# Shaping a nanobody against a TNase-like protein

The target is a TNase-like domain-containing protein from Devosia, possibly just one domain of it. The binder is a 113-residue nanobody, numbered sequentially rather than by an antibody scheme. All structures and binding effects here are computed predictions, with no experiment behind them.

Target sequence: MRLLTGAAITALMTLSAAAQEPMRMCHPGERNGPEKHCVVDGDTIWFYGANLRLQDFDTPEPTAHNSKCPQGQTALEVELAAQASARLLELINTRPFTVEQYGVDTTGNRWEGTVRIDGVDVGDILIEEGLAREWPDGSLFWC

Starting nanobody: DVQLVESGGGLVQPGGSLRLSCAASESILNNTRTAWYRQGPGEQRELVAVIRSFGITSYADSVKGRFTISRDNAKNMVYLLMSNLRPEDTAVYYCNRGPRAPWGQGTQVTVSS

Computed backbone of the complex, before any changes:
């Protein structure tokens, strides 16, 4: 099914994306809970209360103290961090997607997960668009 | 679970070439991340090369220009063509979908000076 309307009950798993609560950017200091449903940054989301680190890619950090750049955060890192977050949000809100939730990060109580946009790992899309790198050993090209 | 099986390792002289193969038991390699890793004696396993959707490839700096990762979707195979081999390329080579997936036995590459 190609239409995202509320009428098609039998094709409804593909309409599930259209019927799902839209994601937004997470607010700073927002409480955790089963209603939390938002994008933290380009590689981290909350999906109906589950904090998911999206596997096998890394996006730039929006703030300096989390930056992996050896000489400190660059202006390019800040710009690309914003673009990666916005792009992830746009893809989830405008295209069919799935979320795979697996593994538990015992140190942070985060799940490991994968988001697929039309069947394609969103990490592949972001890397191709210059908004992410291979994790953990990819180039920190935004430094 | 899908099994990835490594083969094609061996003993080779410095400057030589080898092609490693990564065979999947199912057609899951199409448009998915597959990577080659290696682990030398007493060392941590390190990422060597990655192939992703859209034919995106990436390489560790130590192998750029010498190694080529490729995929044959019809055969469910991922390859690592290693050229101009050096003694420091000696390692057990593994293919895997990611570092958290189960590891196979790997294939030994030995570059003997």
């Amino acid at each position: 099914m190609r239409l995202l309307t509320g009428a098609a009950i039998t094709a409804l798993m593909t309409l599930s994306a259209a019927a799902q609560e839209p994601m937004r950017m997470c607010h700073p200091g927002e409480r955790n809970g089963p209603e939390k449903h938002c994008v933290v940054d380009g590689d981290t989301i909350w999906f109906y209360g589950a904090n998911l680190r999206l596997q096998d890619f890394d996006t730039p950090e929006p703030t300096a103290h989390n930056s992996k750049c050896p000489q400190g955060q660059t202006a390019l890192e800040v710009e690309l961090a914003a673009q990666a977050s916005a792009r992830l949000l746009e893809l989830i809100n405008t295209r069919p997607f799935t979320v795979e939730q697996y593994g538990v990060d015992t140190t942070g109580n985060r799940w490991e997960g994968t988001v697929r946009i039309d069947g394609v790992d969103v990490g592949d899309i972001l890397i191709e668009e210059g908004l992410a790198r291979e994790w953990p050993d990819g180039s920190l090209f935004w430094c | 679970d899908v099994q990835l099986v490594e083969s094609g390792g061996g003993l080779v002289q410095p400057g030589g070439s080898l092609r490693l193969s990564c065979a999947a038991s199912e057609s899951i390699l199409n448009n998915t991340r597959t990577a080659w890793y290696r682990q030398g004696p007493g060392e941590q396993r390190e990422l060597v090369a990655v192939i992703r959707s859209f034919g995106i490839t990436s390489y560790a700096d130590s192998v750029k220009g010498r190694f080529t990762i490729s995929r044959d979707n019809a055969k469910n195979m991922v390859y690592l063509l290693m050229s101009n081999l050096r003694p420091e390329d000696t390692a057990v080579y593994y293919c895997n979908r990611g570092p958290r997936a189960p590891w196979g036995q790997g294939t030994q590459v030995t570059v003997s000076s």

The site on the target is largely acidic. It takes in a helix carrying D124, I125, I127 and E128, strand residues E112 and R116, and loops bearing Q55, D56, V120 and E134 to D137. Each step makes swaps in the nanobody and is compared with the parent sequence, the best design so far.

## Step 1: N31T + F54L + A101G

With N31T + F54L + A101G, the modelled interaction gets weaker. In the parent, CDR2's F54 rests against the target's V120, D124 and E128, CDR1's N31 grazes D124, and CDR3's A101 has no steady partner. The variant cannot be placed reliably, and no single swap can be blamed.

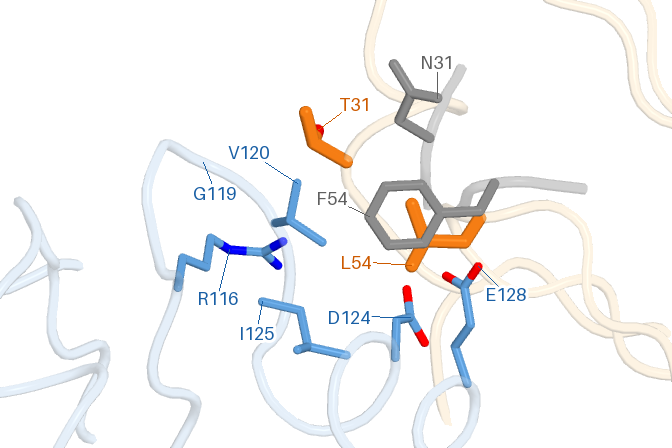
F54L and N31T near the target's R116, V120, D124 and E128, with old side chains gray, new ones orange and target residues blue. Dashes in these pictures mark polar contacts in a single prediction; a bond that most other predictions lack is treated as absent in the text.

## Step 2: L29S + F54L + R100N

L29S + F54L + R100N is less likely to bind, by the model. CDR1's L29 has no lasting contact to lose, but CDR3's R100 forms a salt bridge with the target's E112, which neutral asparagine cannot do. The pose becomes uncertain, leaving the swaps' separate effects unknown.

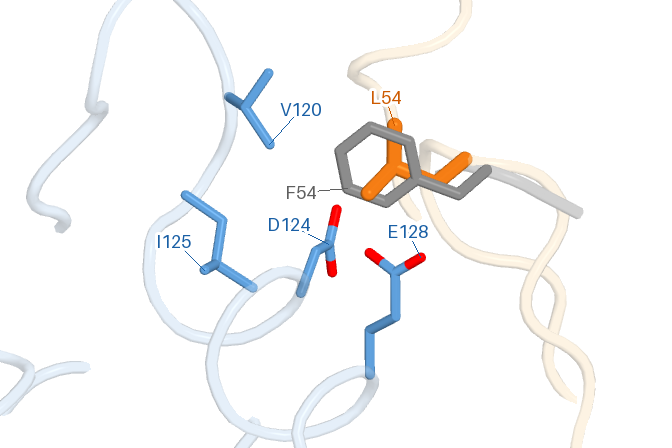
F54L beside the target's V120, D124, I125 and E128.

## Step 3: R33N

R33N makes the modelled interaction much weaker. In CDR1, R33 lies against the target's D56 and pairs with E134. Asparagine is shorter and uncharged, which probably explains why no dependable pose emerges.

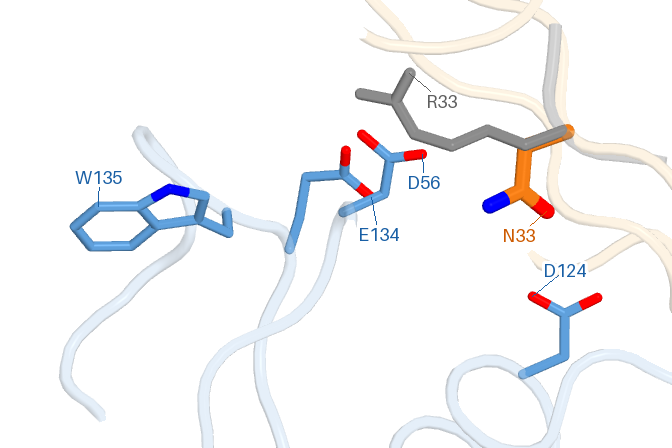
R33N, laid onto the parent's pose, near the target's D56, D124, E134 and W135.

## Step 4: F54L

F54L alone leaves the nanobody less likely to bind, by the model. Leucine remains hydrophobic but offers less surface to the target's V120, D124 and E128, and the pose is again uncertain. In this parent, the broad ring may help seat CDR2.

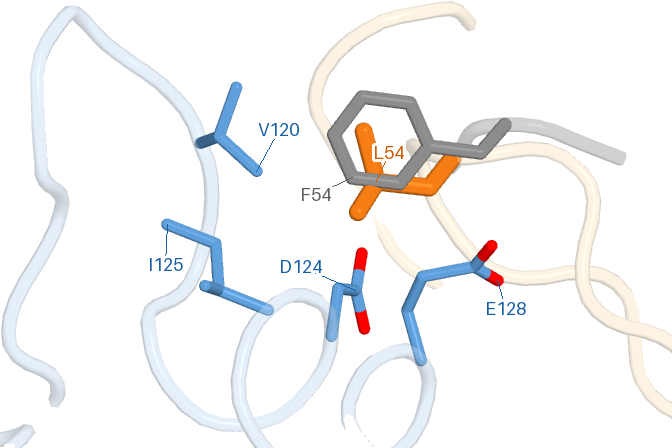
F54L with the target's V120, D124, I125 and E128.

## Step 5: F54Y + S58K

After F54Y + S58K, the modelled interaction is far weaker. Tyrosine adds a hydroxyl to the ring by the target's V120, while lysine replaces a CDR2 serine that only brushes E134. A positive charge near glutamate looks attractive, but there is no reliable pose to show what either swap does.

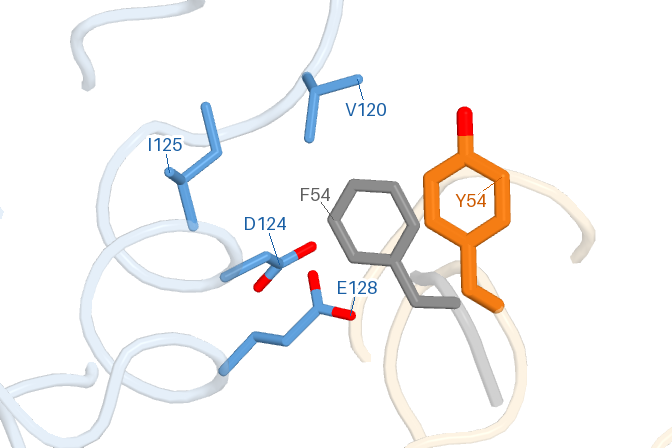
F54Y, laid onto the parent's pose, by the target's V120, D124, I125 and E128.

## Step 6: R33Y

R33Y is much less likely to bind, by the model. Tyrosine has bulk and can donate a hydrogen bond, but cannot form arginine's salt bridge with the target's E134. The complex is left unresolved, suggesting that size is no substitute for charge.

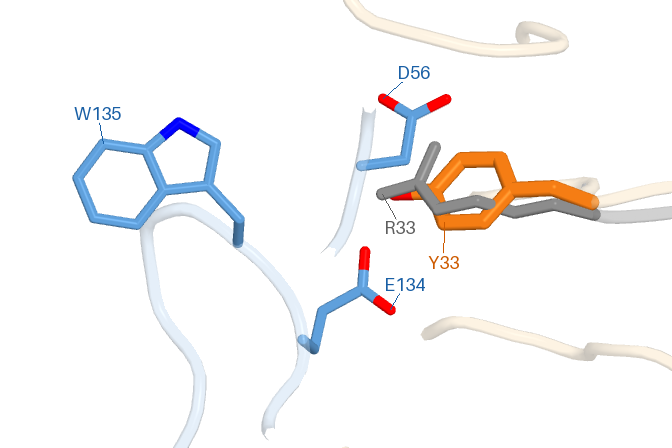
R33Y, laid onto the parent's pose, near the target's D56, E134 and W135.

## Step 7: R33H + S58N

With R33H + S58N, the modelled interaction weakens sharply, and no clear pose is found. Histidine is short and mostly neutral, so it seems a poor partner for the target's E134. This fits the other R33 swaps, although S58N may contribute.

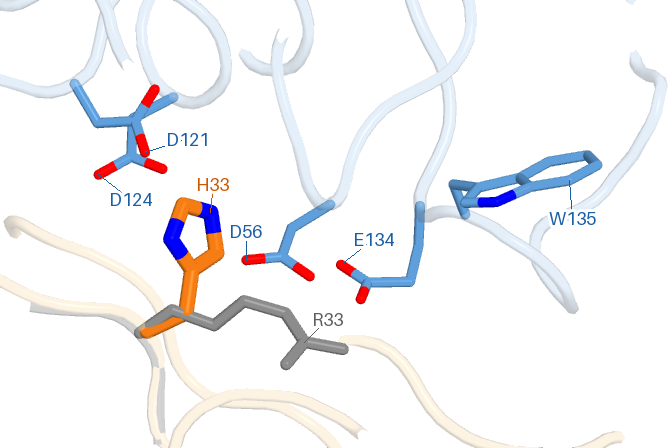
R33H, laid onto the parent's pose, near the target's D56, D124 and E134.

## Step 8: G98S

G98S is more likely to bind, by the model, and joins the parent sequence. This CDR3 position only skims the target's D56 before and after, but nearby R100 gains a hydrogen bond to the target's Q55. Serine is less flexible than glycine and may steady the loop.

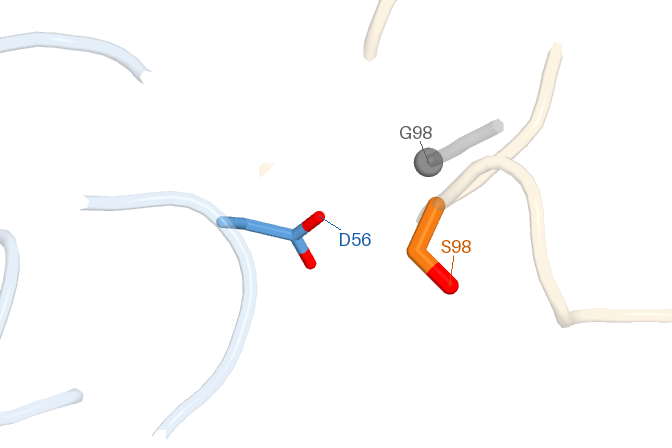
G98S next to the target's D56.

## Step 9: F54L

In the new parent, F54L weakens the modelled interaction. Leucine keeps contact with the target's V120, D124 and E128 but loses the ring's reach to I125. The nanobody's N31 also lets go of the target's G119 backbone and V120, and its S53 sits less snugly against D124. The smaller side chain apparently loosens its neighbours too.

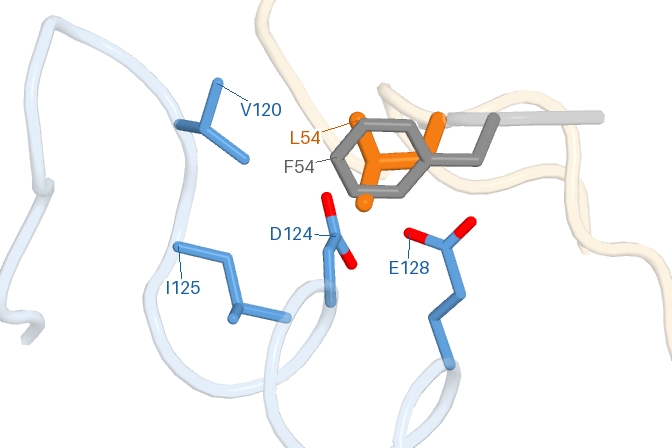
F54L among the target's V120, D124, I125 and E128.

## Step 10: R52Y + S98M

R52Y + S98M is far less likely to bind, by the model. CDR2's R52 bridges the target's D124 and E134, hydrogen-bonds to the D56 backbone and leans on I127. Tyrosine cannot reproduce that charged network, a likely reason the pose becomes unreliable, though losing the serine at 98 may also matter.

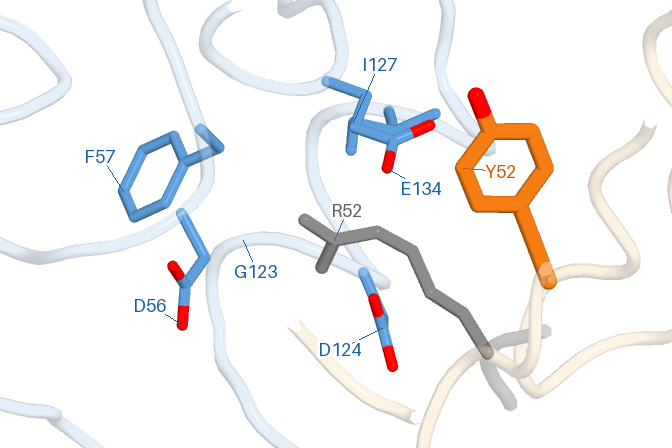
R52Y near the target's D56, D124, I127 and E134.

## Step 11: S53D

S53D gives a much weaker modelled interaction. CDR2's S53 hydrogen-bonds to the target's D124 through both backbone and side chain. The variant has no trustworthy pose, presumably because aspartate replaces a hydroxyl donor with a charge that repels D124.

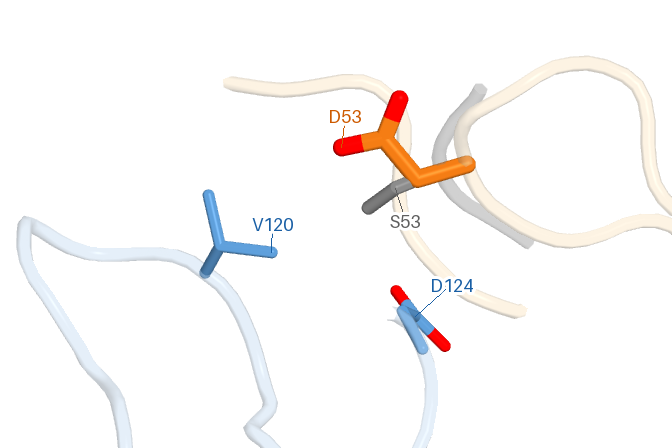
S53D beside the target's V120 and D124.

## Step 12: T57I + P99R + R100N

T57I + P99R + R100N strengthens the modelled interaction, and all three carry forward. N100 trades arginine's salt bridge with the target's E112 for a hydrogen bond, still bonds to Q55 and touches Y102. R99 has only glancing contacts, and CDR2 position 57 has no steady ones before or after.

Elsewhere, the nanobody's S98 gains a hydrogen bond to Q55 and its R33 a salt bridge to D56, while N31 loses the target's G119 and V120. A better-fitting CDR3 is plausible, but the credit is shared.

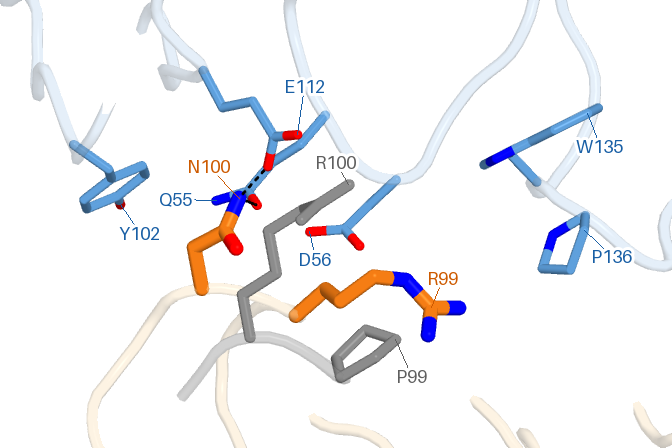
R100N and P99R near the target's Q55, D56, Y102, E112 and W135.

## Step 13: F54L + R99S + A101G

F54L + R99S + A101G is less likely to bind, by the model. S99 gains hydrogen bonds to the target's D56, and G101 stays clear. However, L54 retains only E128, losing V120, D124 and I125, and the nanobody's N100 loses its bond to E112. These losses appear to outweigh the gain.

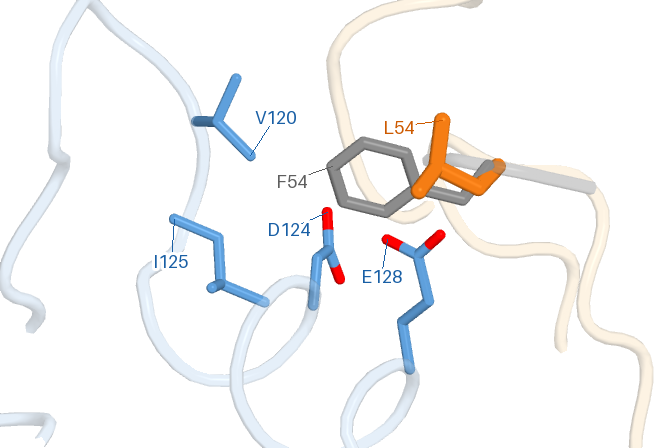
F54L alongside the target's V120, D124, I125 and E128.

## Step 14: T32D + F54L

With T32D + F54L, the modelled interaction gets stronger, and both enter the parent sequence. CDR1's T32 merely grazes the target's R116 and D124, whereas D32 forms a salt bridge with R116. L54 now keeps all of phenylalanine's partners, including I125. The nanobody's S98 adds a hydrogen bond to D56, though S53 fits less closely against D124.

The new bridge may hold the nanobody where leucine suffices. T32D is not tested alone, so leucine could be helpful here or simply tolerated.

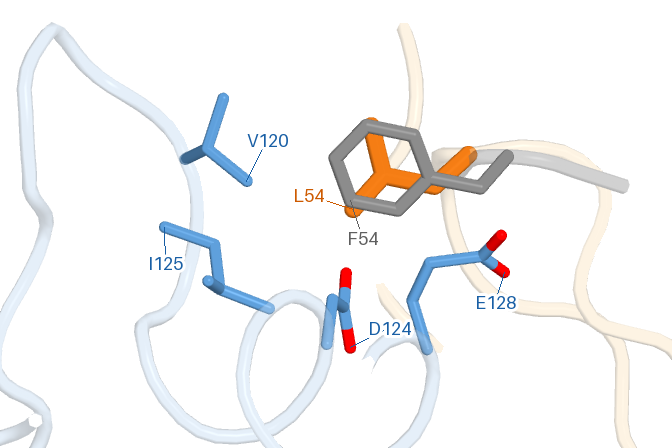
F54L and the target's V120, D124, I125 and E128.

## Step 15: D32W + S98D + N100Q

D32W + S98D + N100Q makes the modelled interaction far weaker, so the parent stays. W32 gives up the bridge to the target's R116. D98 loses serine's hydrogen bonds to Q55 and D56 and sets a negative charge beside D56, while Q100 preserves the bonds to Q55 and E112.

The pose shifts: the nanobody's R99 gains a bridge to E112, but framework L47 leaves the target's E134 and D137, and L54 leaves I125. The charge changes at 32 and 98 are the likeliest causes.

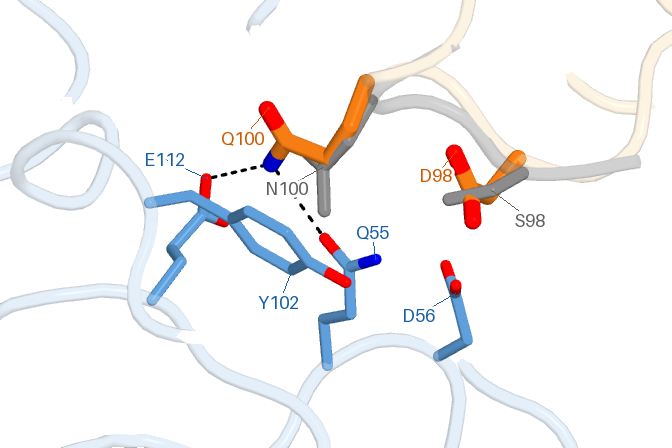
N100Q and S98D near the target's Q55, D56, Y102 and E112, with the old binder laid onto the new pose.

## What this target wants from a binder

The best design comes from step 14 and carries T32D + F54L + T57I + G98S + P99R + R100N. By the model, it is far more likely to bind than the start, and its interface is predicted with confidence.

Final nanobody: DVQLVESGGGLVQPGGSLRLSCAASESILNNDRTAWYRQGPGEQRELVAVIRSLGIISYADSVKGRFTISRDNAKNMVYLLMSNLRPEDTAVYYCNRSRNAPWGQGTQVTVSS

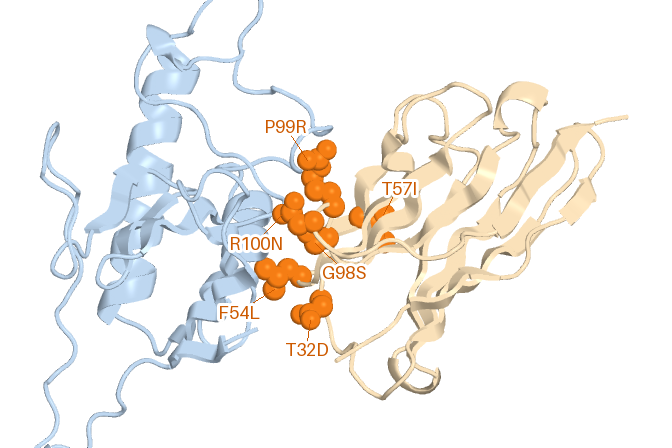
The final complex, with the target pale blue, the binder pale orange and side chains that differ from the start as orange spheres.

The predictions favor matching charges locally. The nanobody's R33 and R52 supply long, positive side chains for the target's E134, with R52 also serving D124, while its D32 pairs with the target's R116. Small or neutral polar residues suit the rest of the polar surface: S53 for the target's D124, S98 for Q55 and D56, and N100 for Q55 and E112.

Hydrophobic nanobody residues complete the fit, with L47 and V50 against the target's E134, and positions 54 and 56 against its helix. Phenylalanine at 54 is preferred in the earlier parents, and leucine is favored only together with D32.

The predictions argue against replacing R33 or putting an acid at 53, beside the target's D124. Less certainly, since other swaps came along, they also disfavor losing R52, a bulky aromatic at 32, and an acid at 98, beside the target's D56.